Design review of a minibinder against beta-barrel assembly-enhancing protease

The target is beta-barrel assembly-enhancing protease from Betaproteobacteria, possibly a single domain of it.

Target sequence: MNATRSVAWALWRARWFIWWRREARALAVVEGALARHPDEPQLLAFRAHLLAELQRPREALGVLDRLVHVAPHQAAHWFNRGYLQEQLGCLDAAEASFRQALAHDEKLDRAWYGLGLVLIRLGRLDEALQALRRNTELQPMSPYAWYQMARIHADRAESDEAARIIAHLKGFEPRIAAQLERETGLRTARTA

Starting binder sequence: MSLVSLVKRFLKALVLASGIDPFFFRFFLHRFDDVDGSSASSEEEEREIAERLRRQFRRFMRR

Predicted starting complex, target first:
Amino acid sequence: MNATRSVAWALWRARWFIWWRREARALAVVEGALARHPDEPQLLAFRAHLLAELQRPREALGVLDRLVHVAPHQAAHWFNRGYLQEQLGCLDAAEASFRQALAHDEKLDRAWYGLGLVLIRLGRLDEALQALRRNTELQPMSPYAWYQMARIHADRAESDEAARIIAHLKGFEPRIAAQLERETGLRTARTA
Amino acid sequence: MSLVSLVKRFLKALVLASGIDPFFFRFFLHRFDDVDGSSASSEEEEREIAERLRRQFRRFMRR
């Protein structure tokens, strides 16, 4: 049996245990397969996910560190590292990881969004708006970057910019637009 | 278990079965919860949140 089929079997077994909410058992399956197939990228990815699910985020980050080393051209691995680093409060490292993801795939909309959020937390709001705008160009019907941009503008008393974004959101996400109106106190063009 | 939690579990299972990197679903949920995911105070709000969750998941998976 070749390595590809052995890895596929281990991943199928891991998914089975995850389906039944047995993440610790799934982790044991993945770790056993890694002993036979060291540094296999799909197994490493599953290991990192399962460690995060089991509330072992520092270990998950160590696996993602290894994963970007063995498969550095996959923007997704850099994104996952940045996302976990951001959750752990490692904001400078998260920025670097998201920028690496974008260096490998500049059309990775979730990395632009993640970068935007990290920049907000770092207080670099003009740069955050730039990253979030790139996300809206790639995913114009997704409300999340529009929401964050409206919040930035409202927090900076840039009411005209915030109101324009809220009015735009009314066209495809009216509930989120209404939420922004409540949170910011701004009123936009009325619909009866 | 709430309807929103049940939908989240179902969508996670679909991601795992499709072979997509499960970290993408963690990101999706955190982004959804940051913006969409106010705690529901009624059954009607729960249904509305669940429908938005399914809609945003479909958009997320188009990539």

Every structure and outcome described here is computed, and none is measured.

In round 1, the p.Phe23Ile + p.His30Phe + p.Arg63Leu variant is predicted to bind far worse than the starting design, which remains the baseline. No reliable pose emerges. In the baseline, Phe23 of binder helix 2 nestles among target Ala48, His49, Leu64, Asn80 and Tyr83, His30 rests on target Tyr83, and terminal Arg63 lies against target Gln139. A shorter, branched isoleucine may fill the Phe23 site poorly, though the mutations cannot be judged separately.

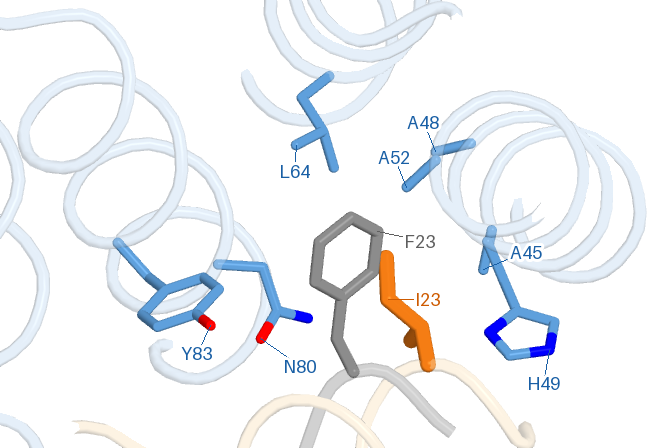
Binder p.Phe23Ile near target Ala48, His49, Leu64, Asn80 and Tyr83, with the old side chain gray, the new one orange and target residues blue. Here and below, any dashes link polar atoms that lie close in one sampled model; the text counts only contacts that most of the models share.

In the round 2 variant, p.Met1Phe + p.Ala17Lys + p.Arg59Ala, predicted recognition of the target is poorer than in the baseline. Binder positions 1 and 17 make no lasting contact before or after. Alanine at 59, in helix 3, gives up arginine's salt bridge to target Glu173 and its hydrogen bond to the target Met141 backbone. That may be the cost, and a new hydrogen bond from binder Gln56 to target Tyr144 does not rescue the variant.

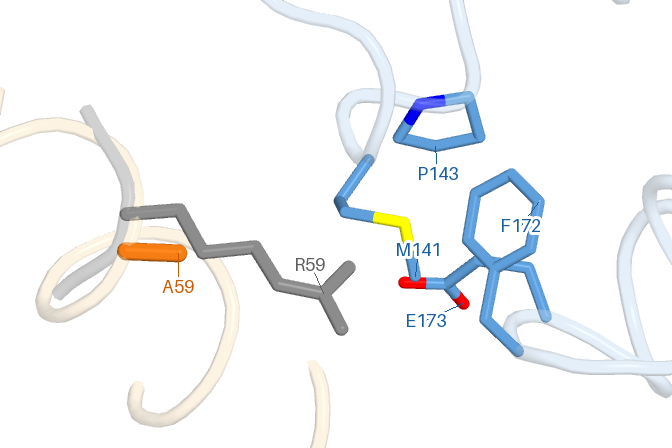
Binder p.Arg59Ala near target Met141, Pro143 and Glu173.

The computed outcome for round 3, p.Arg9Gln + p.Phe23Lys + p.Phe27Tyr, is a large loss against the baseline. The model cannot place this variant with confidence. Removing binder Arg9 should ease repulsion from target Arg21, but Lys23 would bring a charge into a largely nonpolar site. Tyr27 adds a hydroxyl to a ring that sat among target Phe79, Tyr83, Arg110 and Tyr113. Either could be costly to bury.

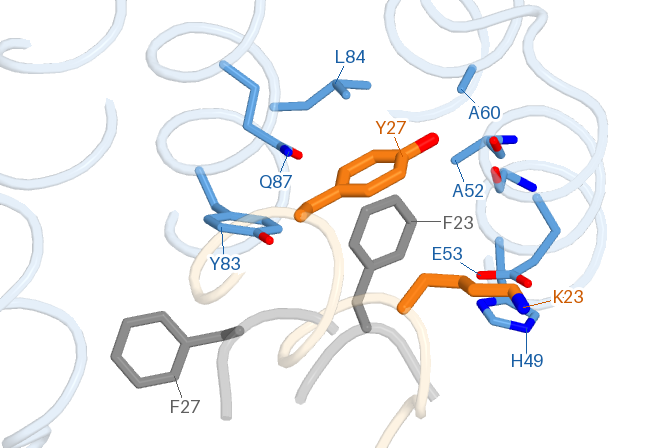
Binder p.Phe27Tyr and p.Phe23Lys, laid onto the earlier pose, near target Ala48, His49, Tyr83 and Leu84.

With p.Ala13Trp + p.Arg26Asn + p.Val35Ser in round 4, modelled binding appears greatly diminished. Again the pose is unresolved. Binder Ala13 lay against target Trp19, where tryptophan may not fit. Asparagine probably cannot span binder Arg26's reach to target Glu53, and serine offers less nonpolar surface than binder Val35 gave to target Tyr144, Tyr147 and Ile176.

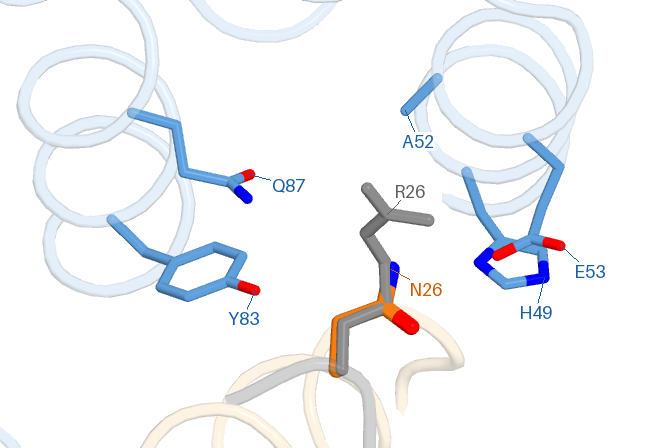
Binder p.Arg26Asn near target His49, Ala52, Glu53 and Tyr83.

Where round 5 makes p.Asp36Arg + p.Gln56Asp + p.Arg59Glu, predicted affinity climbs, and all three mutations enter the baseline. Arg36, in binder helix 2, keeps the hydrogen bond to target Tyr144 while adding a salt bridge to target Glu173 and packing against target Ile176. Binder Asp56 hydrogen-bonds to target Tyr144, although it sits near the like charge of target Glu173. Binder Glu59 makes no stable contact, and binder Arg55 also lets go of that glutamate. Arg36 plausibly takes over the charge pairing, which would explain why losing Arg59 is tolerable here but perhaps not in round 2.

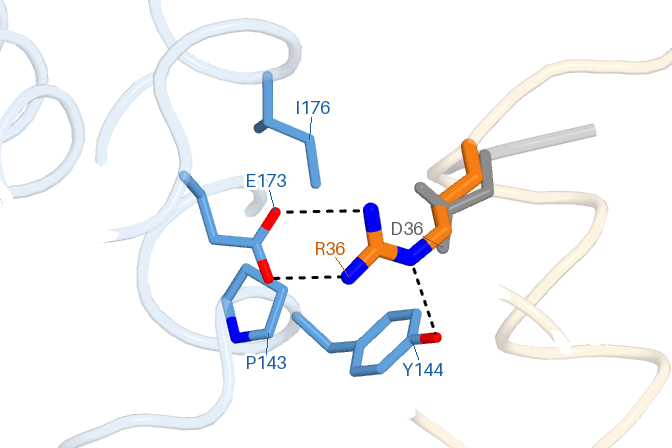
Binder p.Asp36Arg near target Tyr144, Glu173 and Ile176.

Round 6 sets p.His30Tyr + p.Arg31Trp + p.Asp56Leu against the baseline, and the predicted advantage goes heavily to the baseline. There is no dependable pose to inspect. Binder His30 had contacted target Tyr83 and Gln87, and binder Arg31 had lain along target Tyr113 and Tyr144. Bulkier rings may crowd these sites, while leucine cannot make binder Asp56's hydrogen bond to target Tyr144.

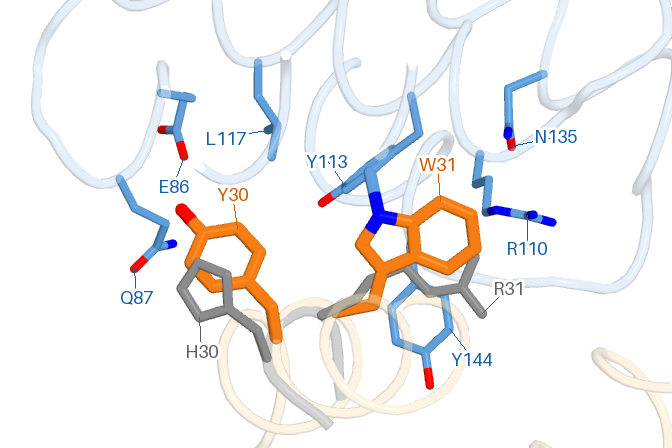
Binder p.Arg31Trp and p.His30Tyr near target Gln87, Arg110, Tyr113 and Tyr144.

In round 7, the p.Phe24Ala + p.His30Asp variant is predicted to bind better, and it becomes the baseline. Binder Phe24 had only grazed target Arg110, whereas alanine sits against it. Binder Asp30 trades histidine's hydrogen bond to target Gln87 for one to target Tyr83, whose hydroxyl suits a carboxylate partner. Binder Phe23 now reaches target Leu84, and binder Phe27 reaches target Gly114. Together the smaller side chains may let helix 2 settle closer, outweighing the lost links from binder Lys12 to target Glu23 and from binder Arg26 to target Tyr83 through a backbone hydrogen bond.

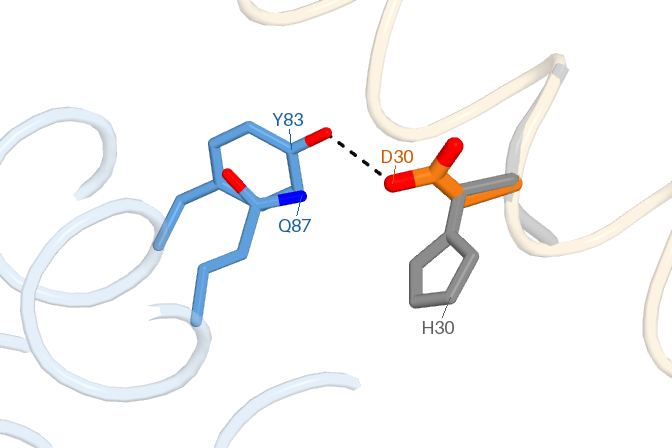
Binder p.His30Asp near target Tyr83 and Gln87.

In the round 8 variant, p.Ala24Asp + p.Arg26Ala + p.Arg36Ser, computed recognition is poorer than in the baseline. Binder Asp24 gains a salt bridge to target Arg110, but Ala26 drops the one to target Glu53. Ser36 loses arginine's contacts with target Tyr144, Glu173 and Ile176 and merely brushes target Gln179. The hydrogen bond from binder Asp34 to target Gln148 also disappears. The new charge pair seems too little to cover these losses.

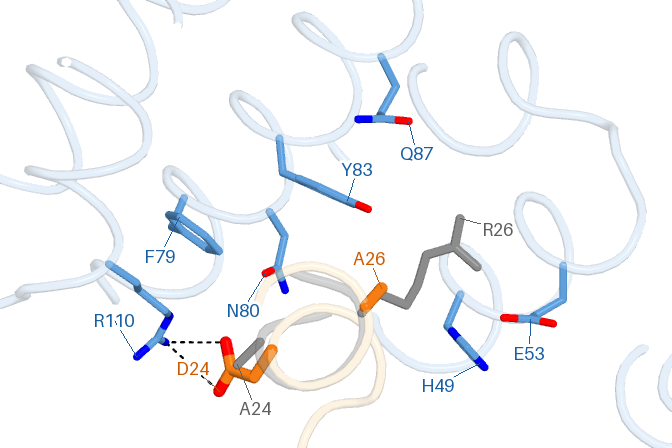
Binder p.Arg26Ala and p.Ala24Asp near target Glu53, Tyr83 and Arg110.

The predicted outcome for round 9, p.Arg26Gln + p.Phe32Tyr + p.Arg36Tyr, is a loss against the baseline. Binder Gln26 stays on target Tyr83 but has no bridge to target Glu53, and binder Tyr32 meets target Tyr144 more fully than phenylalanine did. Binder Tyr36 lies against target Tyr144 and Ile176 without arginine's hydrogen bond or salt bridge, and binder Asp34 again releases target Gln148. Packing alone seems a poor substitute for these polar links.

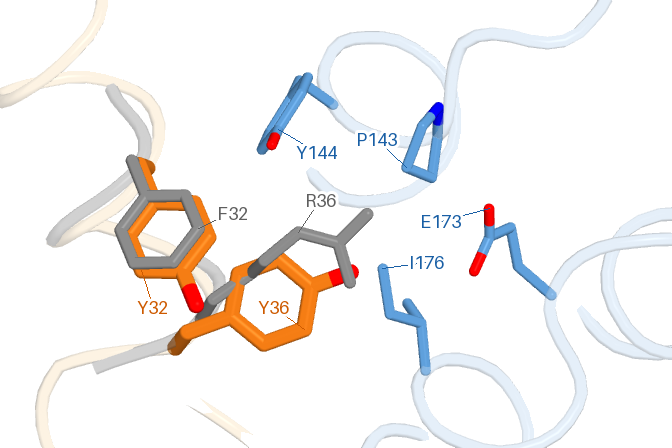
Binder p.Arg36Tyr and p.Phe32Tyr near target Tyr144, Glu173 and Ile176.

In the presence of round 10's p.Asp30Gln + p.Glu48Leu, modelled binding appears sharply diminished. Binder Gln30 loses the hydrogen bond to target Tyr83 and only skims that area. Leu48, in binder helix 3, cannot keep glutamate's salt bridge to target Arg175. Binder Phe23 also withdraws from target Ala52 and Leu84, and binder Asp34 from target Gln148, suggesting that the interface loosens beyond the mutated sites.

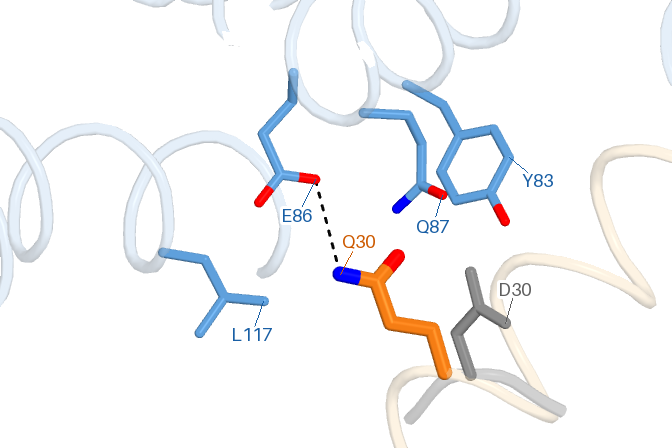
Binder p.Asp30Gln near target Tyr83, Glu86 and Gln87.

Where round 11 makes p.Ala24Val + p.Phe32Ile + p.Glu48Gln, predicted affinity falls steeply. Binder Val24 still touches target Arg110, and binder Ile32 packs against target Tyr144. Neutral Gln48 stays beside target Arg175 but forms no salt bridge. The contacts that binder Phe23 and Phe27 gained in round 7 vanish, as does the binder Asp34 hydrogen bond. Branched valine may prop helix 2 away, though the missing charge at 48 is an equally plausible cause.

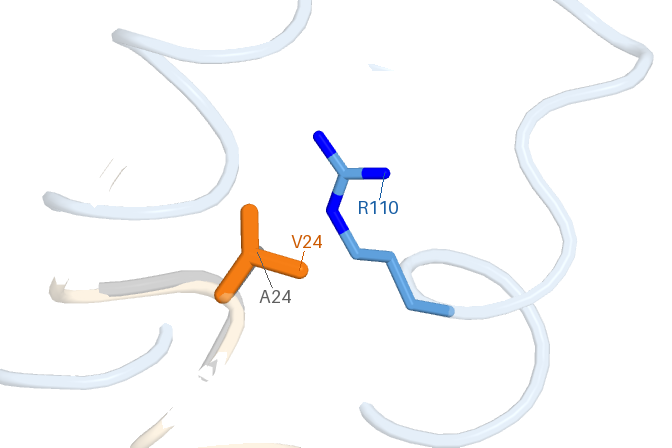
Binder p.Ala24Val near target Arg110.

Round 12 compares p.Arg9Leu + p.Phe27Leu with the baseline, which holds a wide predicted advantage. Binder position 9 goes from no lasting contact to a glancing one with target Arg21. Binder Leu27 keeps most of phenylalanine's neighbours but falls short of target Gly114. Binder Phe23 leaves target Leu84, and binder Asp34 and Arg36 lose their hydrogen bonds to target Gln148 and Tyr144. The full, flat ring at 27 may be what seats the helix.

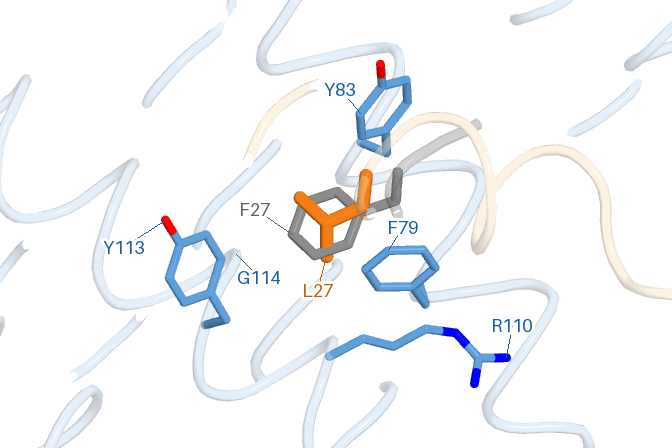
Binder p.Phe27Leu near target Phe79, Tyr83, Arg110, Tyr113 and Gly114.

In round 13, the p.Leu16Gln + p.Arg26Tyr + p.Asp56Phe variant is expected to bind far worse than the baseline. Gln16, in binder helix 1, gains a hydrogen bond to target Glu53 but loses leucine's contact with target Phe46 and the backbone hydrogen bond to target Arg15. Binder Tyr26 replaces a salt bridge with hydrogen bonds to target His49 and Glu53. Binder Phe56 rests on target Tyr144 but no longer hydrogen-bonds to it, and binder Arg36 and Asp34 lose their polar links. Disruption around target Tyr144 may outweigh the new bonds elsewhere.

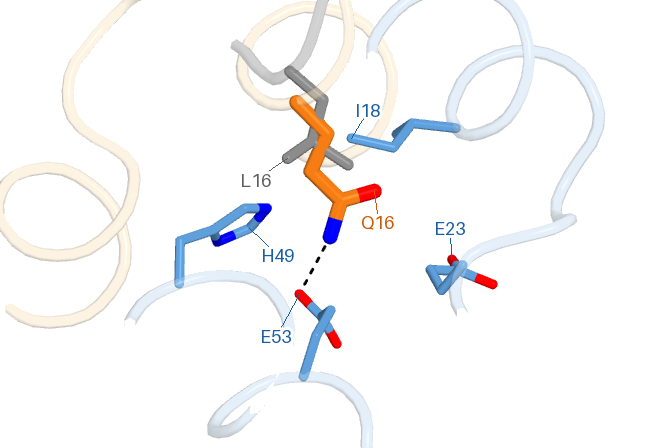
Binder p.Leu16Gln, with the old binder laid onto the new pose, near target Ile18, His49 and Glu53.

In the round 14 variant, p.Arg26Gln + p.Leu29Ile + p.Ile49Leu, predicted recognition improves, and the baseline takes on all three mutations. Binder Gln26 keeps its place on target Tyr83 and gives up the bridge to target Glu53. Binder positions 29 and 49 have no persistent target contact in either form. The contacts do not explain the gain, which might arise from packing within the binder. Since Gln26 is tolerated here, round 9's loss more likely comes from position 32 or 36.

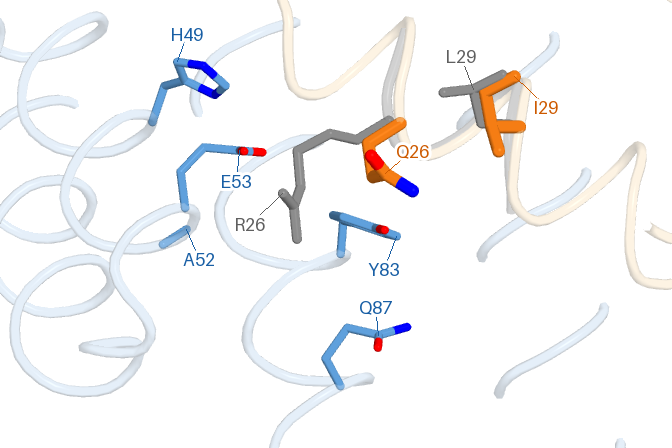
Binder p.Arg26Gln and p.Leu29Ile near target His49, Glu53 and Tyr83.

The computed outcome for round 15, p.Ala24Phe + p.Asp30His + p.Arg36Ser, is a large loss against the baseline. Binder Phe24 still meets target Arg110, but His30 loses the hydrogen bond to target Tyr83, and binder Phe27 lifts off target Gly114. Binder Ser36 again forfeits the contacts with target Tyr144, Glu173 and Ile176. The result fits the readings of rounds 5 and 7 without isolating any position.

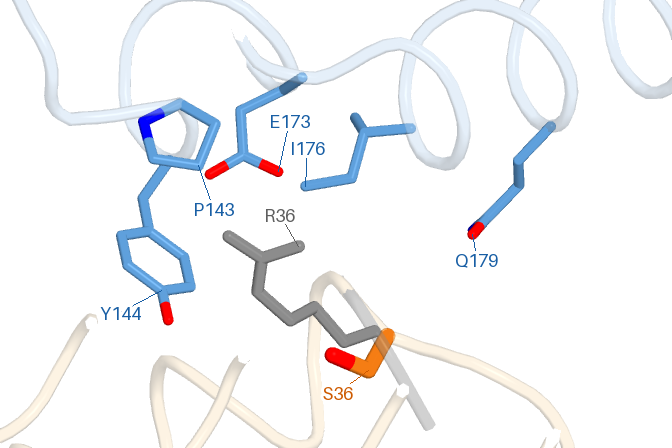
Binder p.Arg36Ser near target Tyr144, Glu173, Ile176 and Gln179.

The best design is the round 14 variant, which carries the mutations of rounds 5, 7 and 14. It has a confidently modelled interface and is predicted to bind far better than the starting design.

Final binder sequence: MSLVSLVKRFLKALVLASGIDPFAFQFFIDRFDDVRGSSASSEEEERELAERLRRDFREFMRR

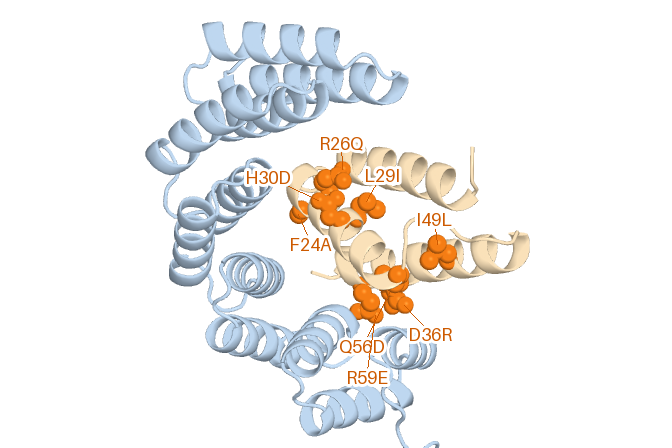
The final complex, with the target pale blue, the binder pale orange and side chains that differ from the start as orange spheres.

The predictions favor a binder whose helix 2 sets phenylalanines at 23 and 27 on either side of target Tyr83, one toward target His49 and Leu64 and the other toward target Phe79 and Tyr113. Around them, they favor a small alanine at 24 against target Arg110 and a short acid at 30 to bond with target Tyr83. Binder Leu16, Arg31 and Val35 supply further packing, while position 26 need not be charged. Around target Tyr144, they favor Arg36 reaching target Glu173, Asp56 bonding to the tyrosine, Asp34 holding target Gln148, and Glu48 pairing with target Arg175.

They disfavor replacing either central phenylalanine, enlarging 24 or 30, removing the charge at 36 or 48, and putting a hydrophobic residue at 56. Every round changes several residues at once, so these preferences rest on combinations, and no mutation's effect is established alone.